Student: What is the target, and where does the binder sit?

Tutor: It is an MpsC domain-containing protein from Pedobacter, possibly just one domain. The site is a loop and the helix after it, where hydrophobic side chains lie among charged ones. Every structure and binding effect here is computed by a prediction model, and none is measured in a laboratory.

Student: The target sequence is: MTLKGYVDMKYDNIQQLFDKYEDLSIEVEQAKRVVDASQLPDLSKTDSISAAEADEYLIAHIELERKEQHLESVSQEWAEIQELLVEKLCKVNTRVRVIDRRDGDELLISCLAGSILIEEKTENE

The starting minibinder, 91 residues long, is: SPEKEAELKDLIIEFFNILRKLRRGEISAEEMFDELDRFGERFDRALGAGMRRLVAEARSEKEREGIESSHELRILAEDKFRKAISRAFRN

The two are predicted to dock like this:
Amino acid sequence: MTLKGYVDMKYDNIQQLFDKYEDLSIEVEQAKRVVDASQLPDLSKTDSISAAEADEYLIAHIELERKEQHLESVSQEWAEIQELLVEKLCKVNTRVRVIDRRDGDELLISCLAGSILIEEKTENE
Amino acid sequence: SPEKEAELKDLIIEFFNILRKLRRGEISAEEMFDELDRFGERFDRALGAGMRRLVAEARSEKEREGIESSHELRILAEDKFRKAISRAFRN
Repeated sequence: MTLKGYVDMKYDNIQQLFDKYEDLSIEVEQAKRVVDASQLPDLSKTDSISAAEADEYLIAHIELERKEQHLESVSQEWAEIQELLVEKLCKVNTRVRVIDRRDGDELLISCLAGSILIEEKTENE
Repeated sequence: SPEKEAELKDLIIEFFNILRKLRRGEISAEEMFDELDRFGERFDRALGAGMRRLVAEARSEKEREGIESSHELRILAEDKFRKAISRAFRN
């Protein structure tokens, strides 16, 4: 393995982690929207409920719990990938060029205070 | 009946208050089943559908199948509660 090949392999891992980070960020946001759209009515504001209405409420509650579990699961995966990406960015201690797969734009990413800083490349850079 | 429907609304609120405590980690699975057993007695007094027996079945299923996840335990309890409601209003 050449020194150049070693360096190139190192930066390829950051691009792969960034791609996964972006994918998971979208999944988390989508799961949040699903949970928000699935909120249930406040039963304390009604005097009674029919058996049919109660069954519909319980079914909806079960589905909401499943959606919340999914949100928790993808949020945990996001946190794991974010932590790995932050670790690698802090280790290289510089801005790294990555490609945003969604539009092909070049981005500069770096570690700032334990977080990922994402900057759009401009003509002045 | 209006009386049963008013009782049902309050019972649903009580049921989910118990499950919420499990979700928040405020009680253990064993404590949740103890609270659900007492809830089942209140449910059965009001509606007479064997909810207390369904809670006992859920506890047995938890033990037999090794269910430990808070989420899975809440779903198991909800399924039994739906059965009790169905039985209480069966014509």

What does K9M do in the binder's first helix?

Tutor: It ranks about the same, so the start remains the incumbent, our best design so far. K9 lies along the target's loop and hydrogen-bonds to its T46 backbone, whereas methionine only grazes target Y57. The binder shifts, and its E5 trades a backbone bond with target I49 for one with S44, perhaps compensating.

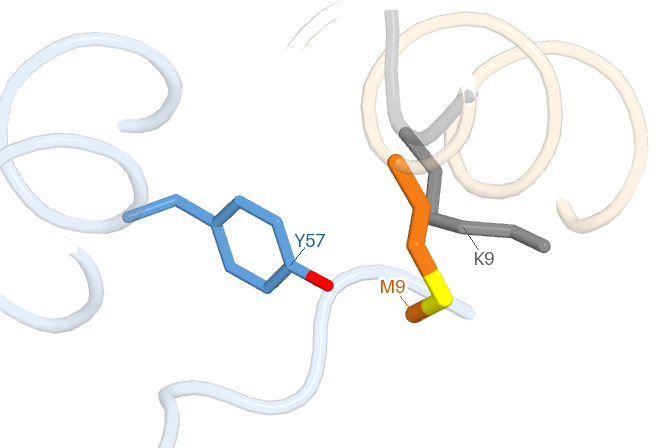
K9M near target Y57, with the old binder overlaid on the new pose, the old side chain gray, the new orange and target residues blue. Here and below, any dashes link polar atoms that lie close in one sampled model; the text follows the consensus of the predictions, so the two can differ.

Student: And A6H, in the same helix?

Tutor: The ranking holds steady. Alanine brushes target D47 and S48, while histidine hydrogen-bonds to the D47 backbone, with no evident benefit.

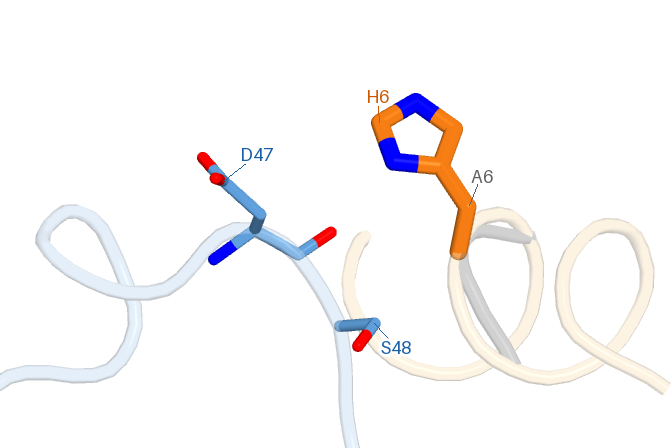
A6H beside target D47 and S48.

Student: What about I85M, in the binder's fourth helix?

Tutor: Predicted affinity is essentially unchanged. Methionine rests against target A54 and L58, which isoleucine scarcely reaches, but binder I12 loses L58, possibly cancelling the gain.

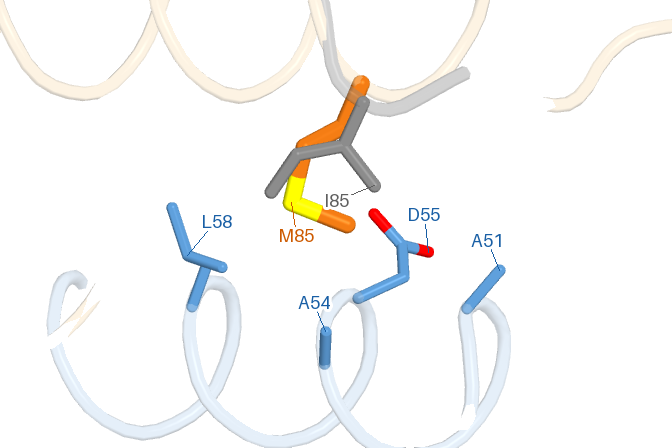
I85M with target A51, A54, D55 and L58.

Student: How does F16R fare in the first helix?

Tutor: It ranks level with the incumbent. Phenylalanine covers target Y57, L58 and H61. Arginine gives up L58, keeps H61 and hydrogen-bonds to Y57, apparently an even exchange.

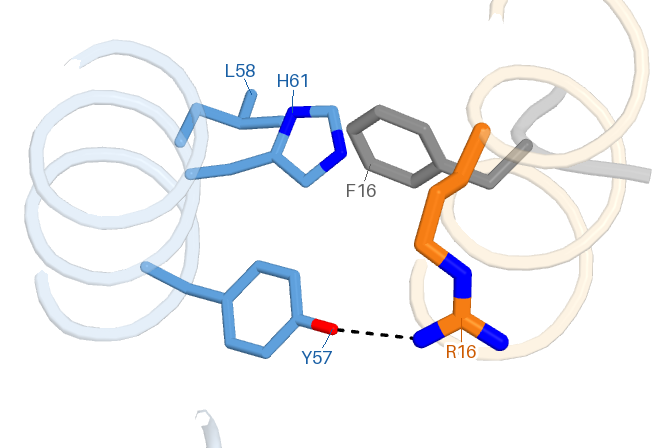
F16R with target Y57, L58 and H61.

Student: And H71N, in the fourth helix?

Tutor: It makes little difference. Histidine lies against target E65, R66 and Q69. The smaller asparagine retains Q69 and hydrogen-bonds to the E65 backbone.

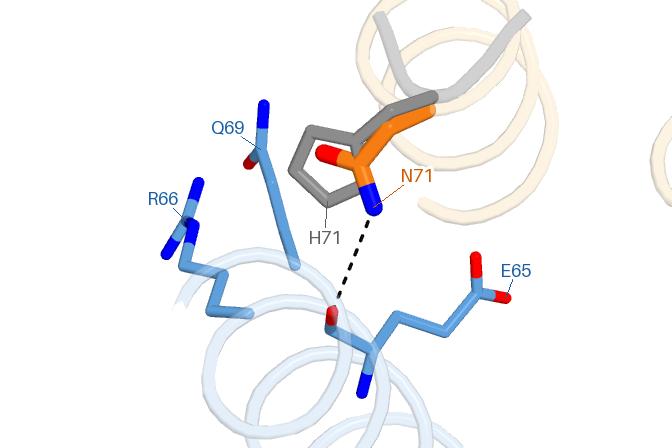
H71N beside target E65, R66 and Q69.

Student: What happens a turn further along, with I75H?

Tutor: This round is also about even. Isoleucine's packing against target I62 dwindles to a light touch on I62 and R66. Binder H71 gains a hydrogen bond to target Q69, which may offset that.

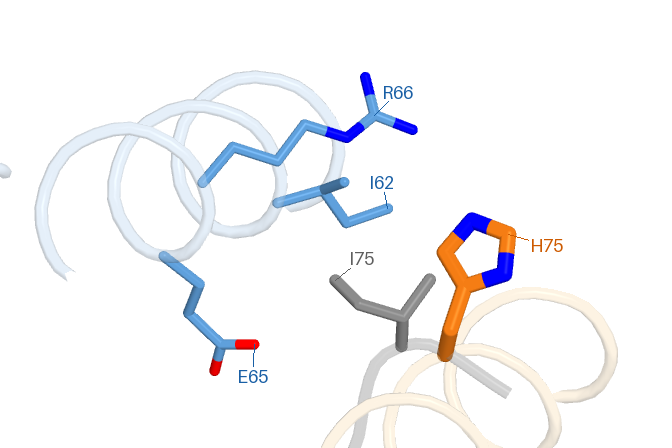
I75H with target I62, E65 and R66.

Student: What does H71S do?

Tutor: It leaves the ranking much as it was. Serine keeps only target Q69, suggesting that histidine's contacts with E65 and R66 add little in this design.

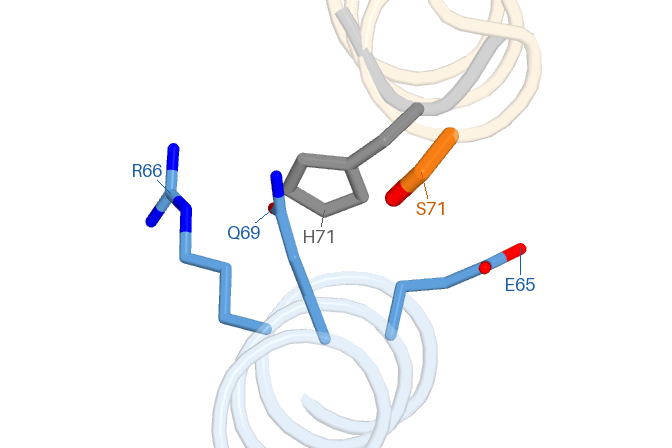
H71S near target E65, R66 and Q69.

Student: And the replacement I85V?

Tutor: It ranks better and becomes the incumbent. Isoleucine only skims target A51, A54 and L58, while valine settles against L58, which binder I12 releases. Methionine reaches L58 too, without benefit, so valine's compact shape may be what helps.

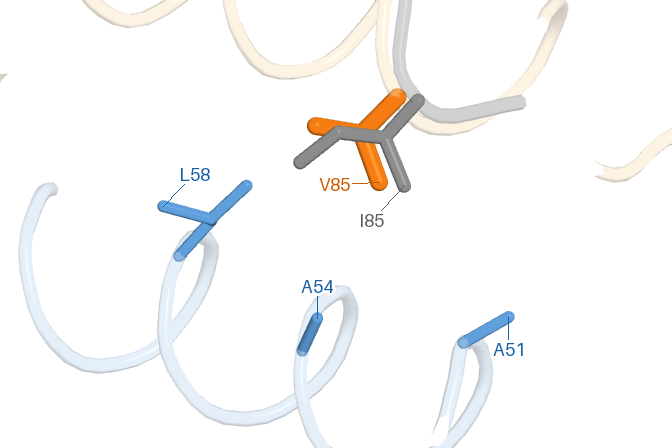
I85V with target A51, A54 and L58.

Student: With V85 carried forward, how does I75W do?

Tutor: It is expected to reduce affinity. Tryptophan leaves target I62 to lie against R66 and hydrogen-bond to E65, while binder E78 loses its bond to target H61. The bulky ring may disturb its neighbours.

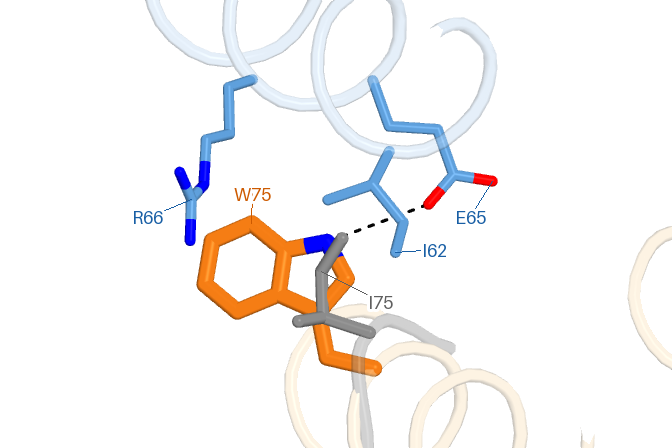
I75W beside target I62, E65 and R66.

Student: What about R82F, also in the fourth helix?

Tutor: It ranks worse. Arginine forms a salt bridge with target D55 and lays its long chain over L58 and I59. With phenylalanine the binder docks differently, putting the ring among target L40, H61, L64, E65 and E68. The charge pair probably helps fix the binder's position.

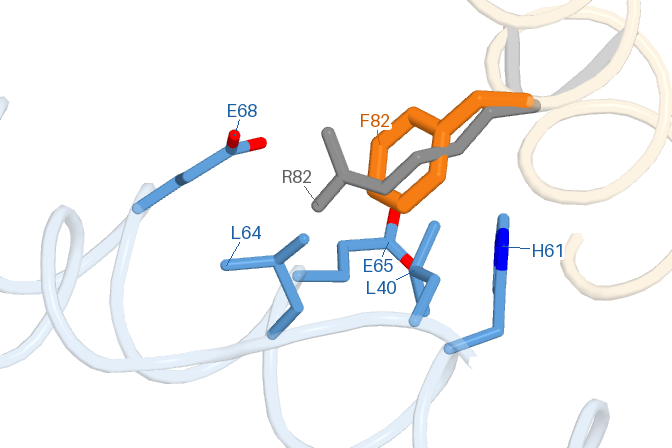
R82F with target L40, H61, L64, E65 and E68, the old binder overlaid on the new pose.

Student: And D79E, on that same helix?

Tutor: This replacement is expected to enhance affinity and joins V85 in the incumbent. Either acid merely grazes target I62, so local contacts don't explain it. Elsewhere, binder H71 gains hydrogen bonds to target E65 and E72 and contact with E68, which may outweigh the loop contacts lost by binder E5 and K9.

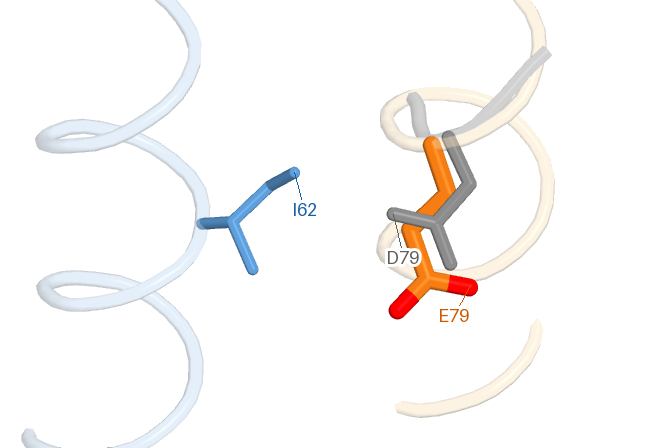
D79E near target I62.

Student: What comes of K9R?

Tutor: There is no clear change in rank. Lysine bonds to the target's T46 backbone, while arginine also bonds to those of L43 and S44 and covers more of the loop. Such bonds compete with water, which may limit their value.

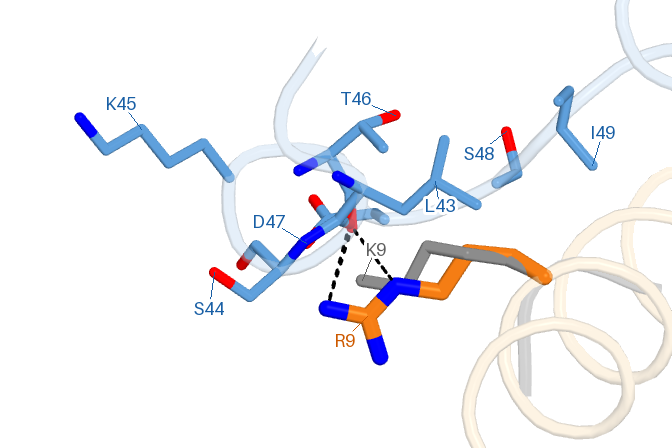
K9R along target L43, S44, K45, T46, D47, S48 and I49.

Student: And I75Q?

Tutor: It ranks far worse. In this incumbent, isoleucine sits against target E65 and R66, whereas glutamine hardly reaches R66. Binder H71 also loses its hold on target E65, E68 and E72. Isoleucine may support that network, which is absent from the starting design that tolerates I75H.

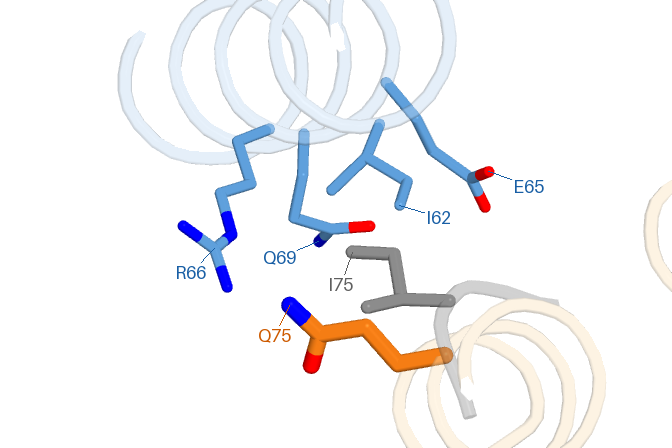
I75Q with target I62, E65, R66 and Q69.

Student: How does E78I fare in the fourth helix?

Tutor: It ranks better and is carried forward with E79 and V85. Glutamate hydrogen-bonds to target H61 but sits near the similarly negative E65. Isoleucine instead nestles against target L58 and I62, plausibly replacing repulsion with hydrophobic packing. Binder E5 and K9 regain loop contacts, though V85 loses target L58.

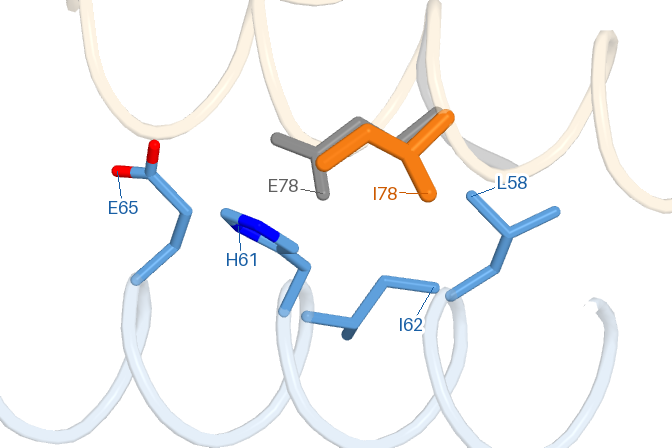
E78I among target L58, H61, I62 and E65.

Student: What about E5Q, in the first helix?

Tutor: Predicted affinity stays about the same. Both residues contact target I49 and S50, and the hydrogen bond to I49 joins backbone to backbone, so it needs no side-chain charge.

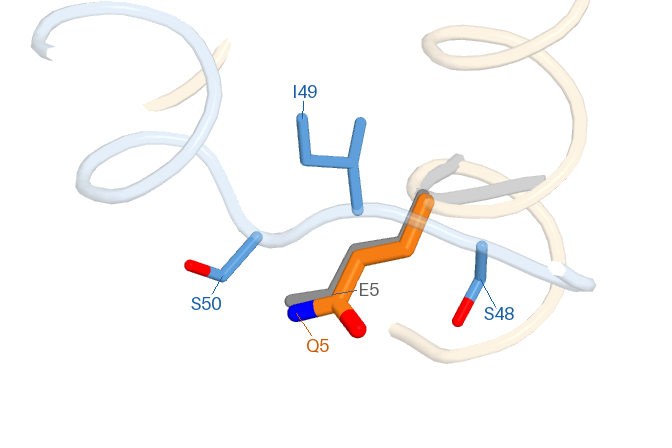
E5Q beside target S48, I49 and S50.

Student: What does H71S do on this incumbent?

Tutor: Here it ranks worse. Histidine now bonds to target E65 and E72 and lies against E68 and Q69. Serine bonds to E65 and Q69 but misses E68 and E72, and binder I75 loses target I62. The once neutral replacement seems costly because histidine now does more.

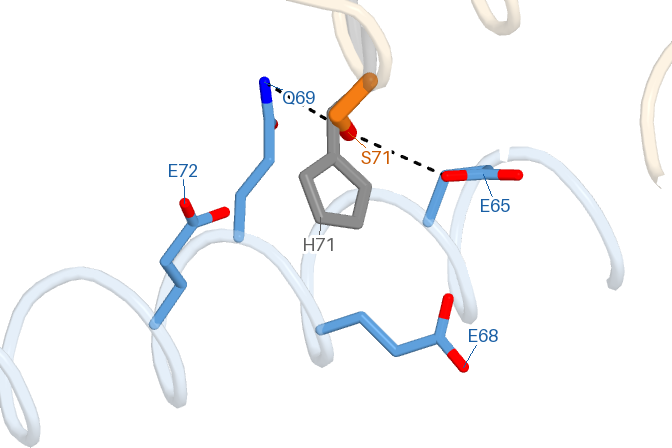
H71S with target E65, E68, Q69 and E72.

Student: And I12V, in the first helix?

Tutor: It roughly ties with the incumbent. The shorter valine keeps target L43 and Y57 but drops I49 and A54. Binder K9 and V85 pick up target I49 and A51 respectively, perhaps making up the difference.

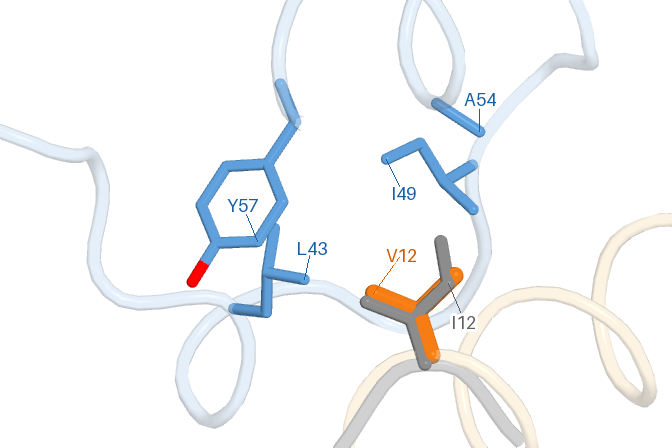
I12V among target L43, I49, A54 and Y57.

Student: How does I75W do in this setting?

Tutor: It is expected to reduce affinity sharply. Isoleucine contacts target I62 and E65, while tryptophan spreads over E65, R66 and Q69. Again the large ring leaves hydrophobic I62 for polar neighbours, which seems a poor trade even though binder E79 picks up I62.

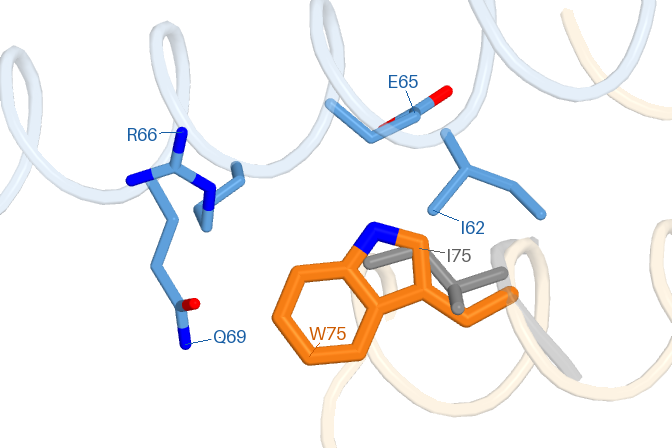
I75W with target I62, E65, R66 and Q69.

Student: Which design ranks best overall?

Tutor: The one carrying E78I, D79E and I85V. It ranks far better than the start, and its confidently predicted interface includes a salt bridge from binder E79 to target R66. Its sequence is: SPEKEAELKDLIIEFFNILRKLRRGEISAEEMFDELDRFGERFDRALGAGMRRLVAEARSEKEREGIESSHELRILAIEKFRKAVSRAFRN

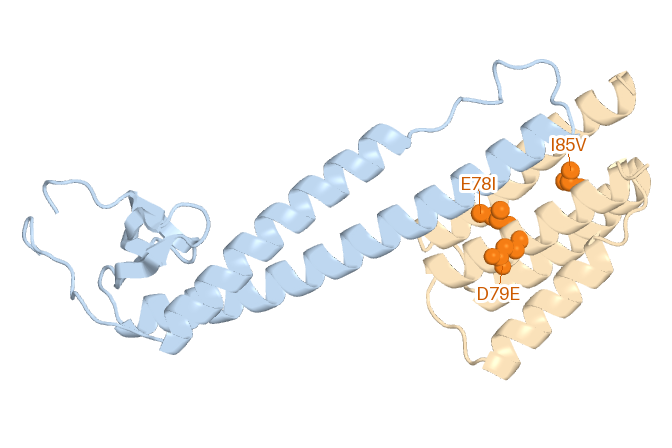
The whole final complex, target pale blue and binder pale orange, with the side chains changed by E78I, D79E and I85V as orange spheres.

Student: So what does this target want from a binder?

Tutor: The predictions favor a hydrophobic centre with polar partners around it. On the binder's first helix, L8, I12, I13 and F16 cover target L43, I49, A54, Y57 and L58, while E5 and K9 hold the loop backbone. That helix tolerates the replacements tried, but extra hydrogen bonds bring no clear gain.

The fourth helix is more selective. The predictions favor isoleucine at binder positions 75 and 78 over target I62, with binder F81 against target L58 and a compact valine at 85. Around them, binder R82 pairs with target D55, binder E79 with target R66, and binder R74 with target E65, while binder H71 bonds to target E65 and E72.

They argue against tryptophan or glutamine at binder position 75, glutamate at 78 beside target E65, trading binder R82 for phenylalanine, and shortening binder H71 to serine once its hydrogen bonds are in place.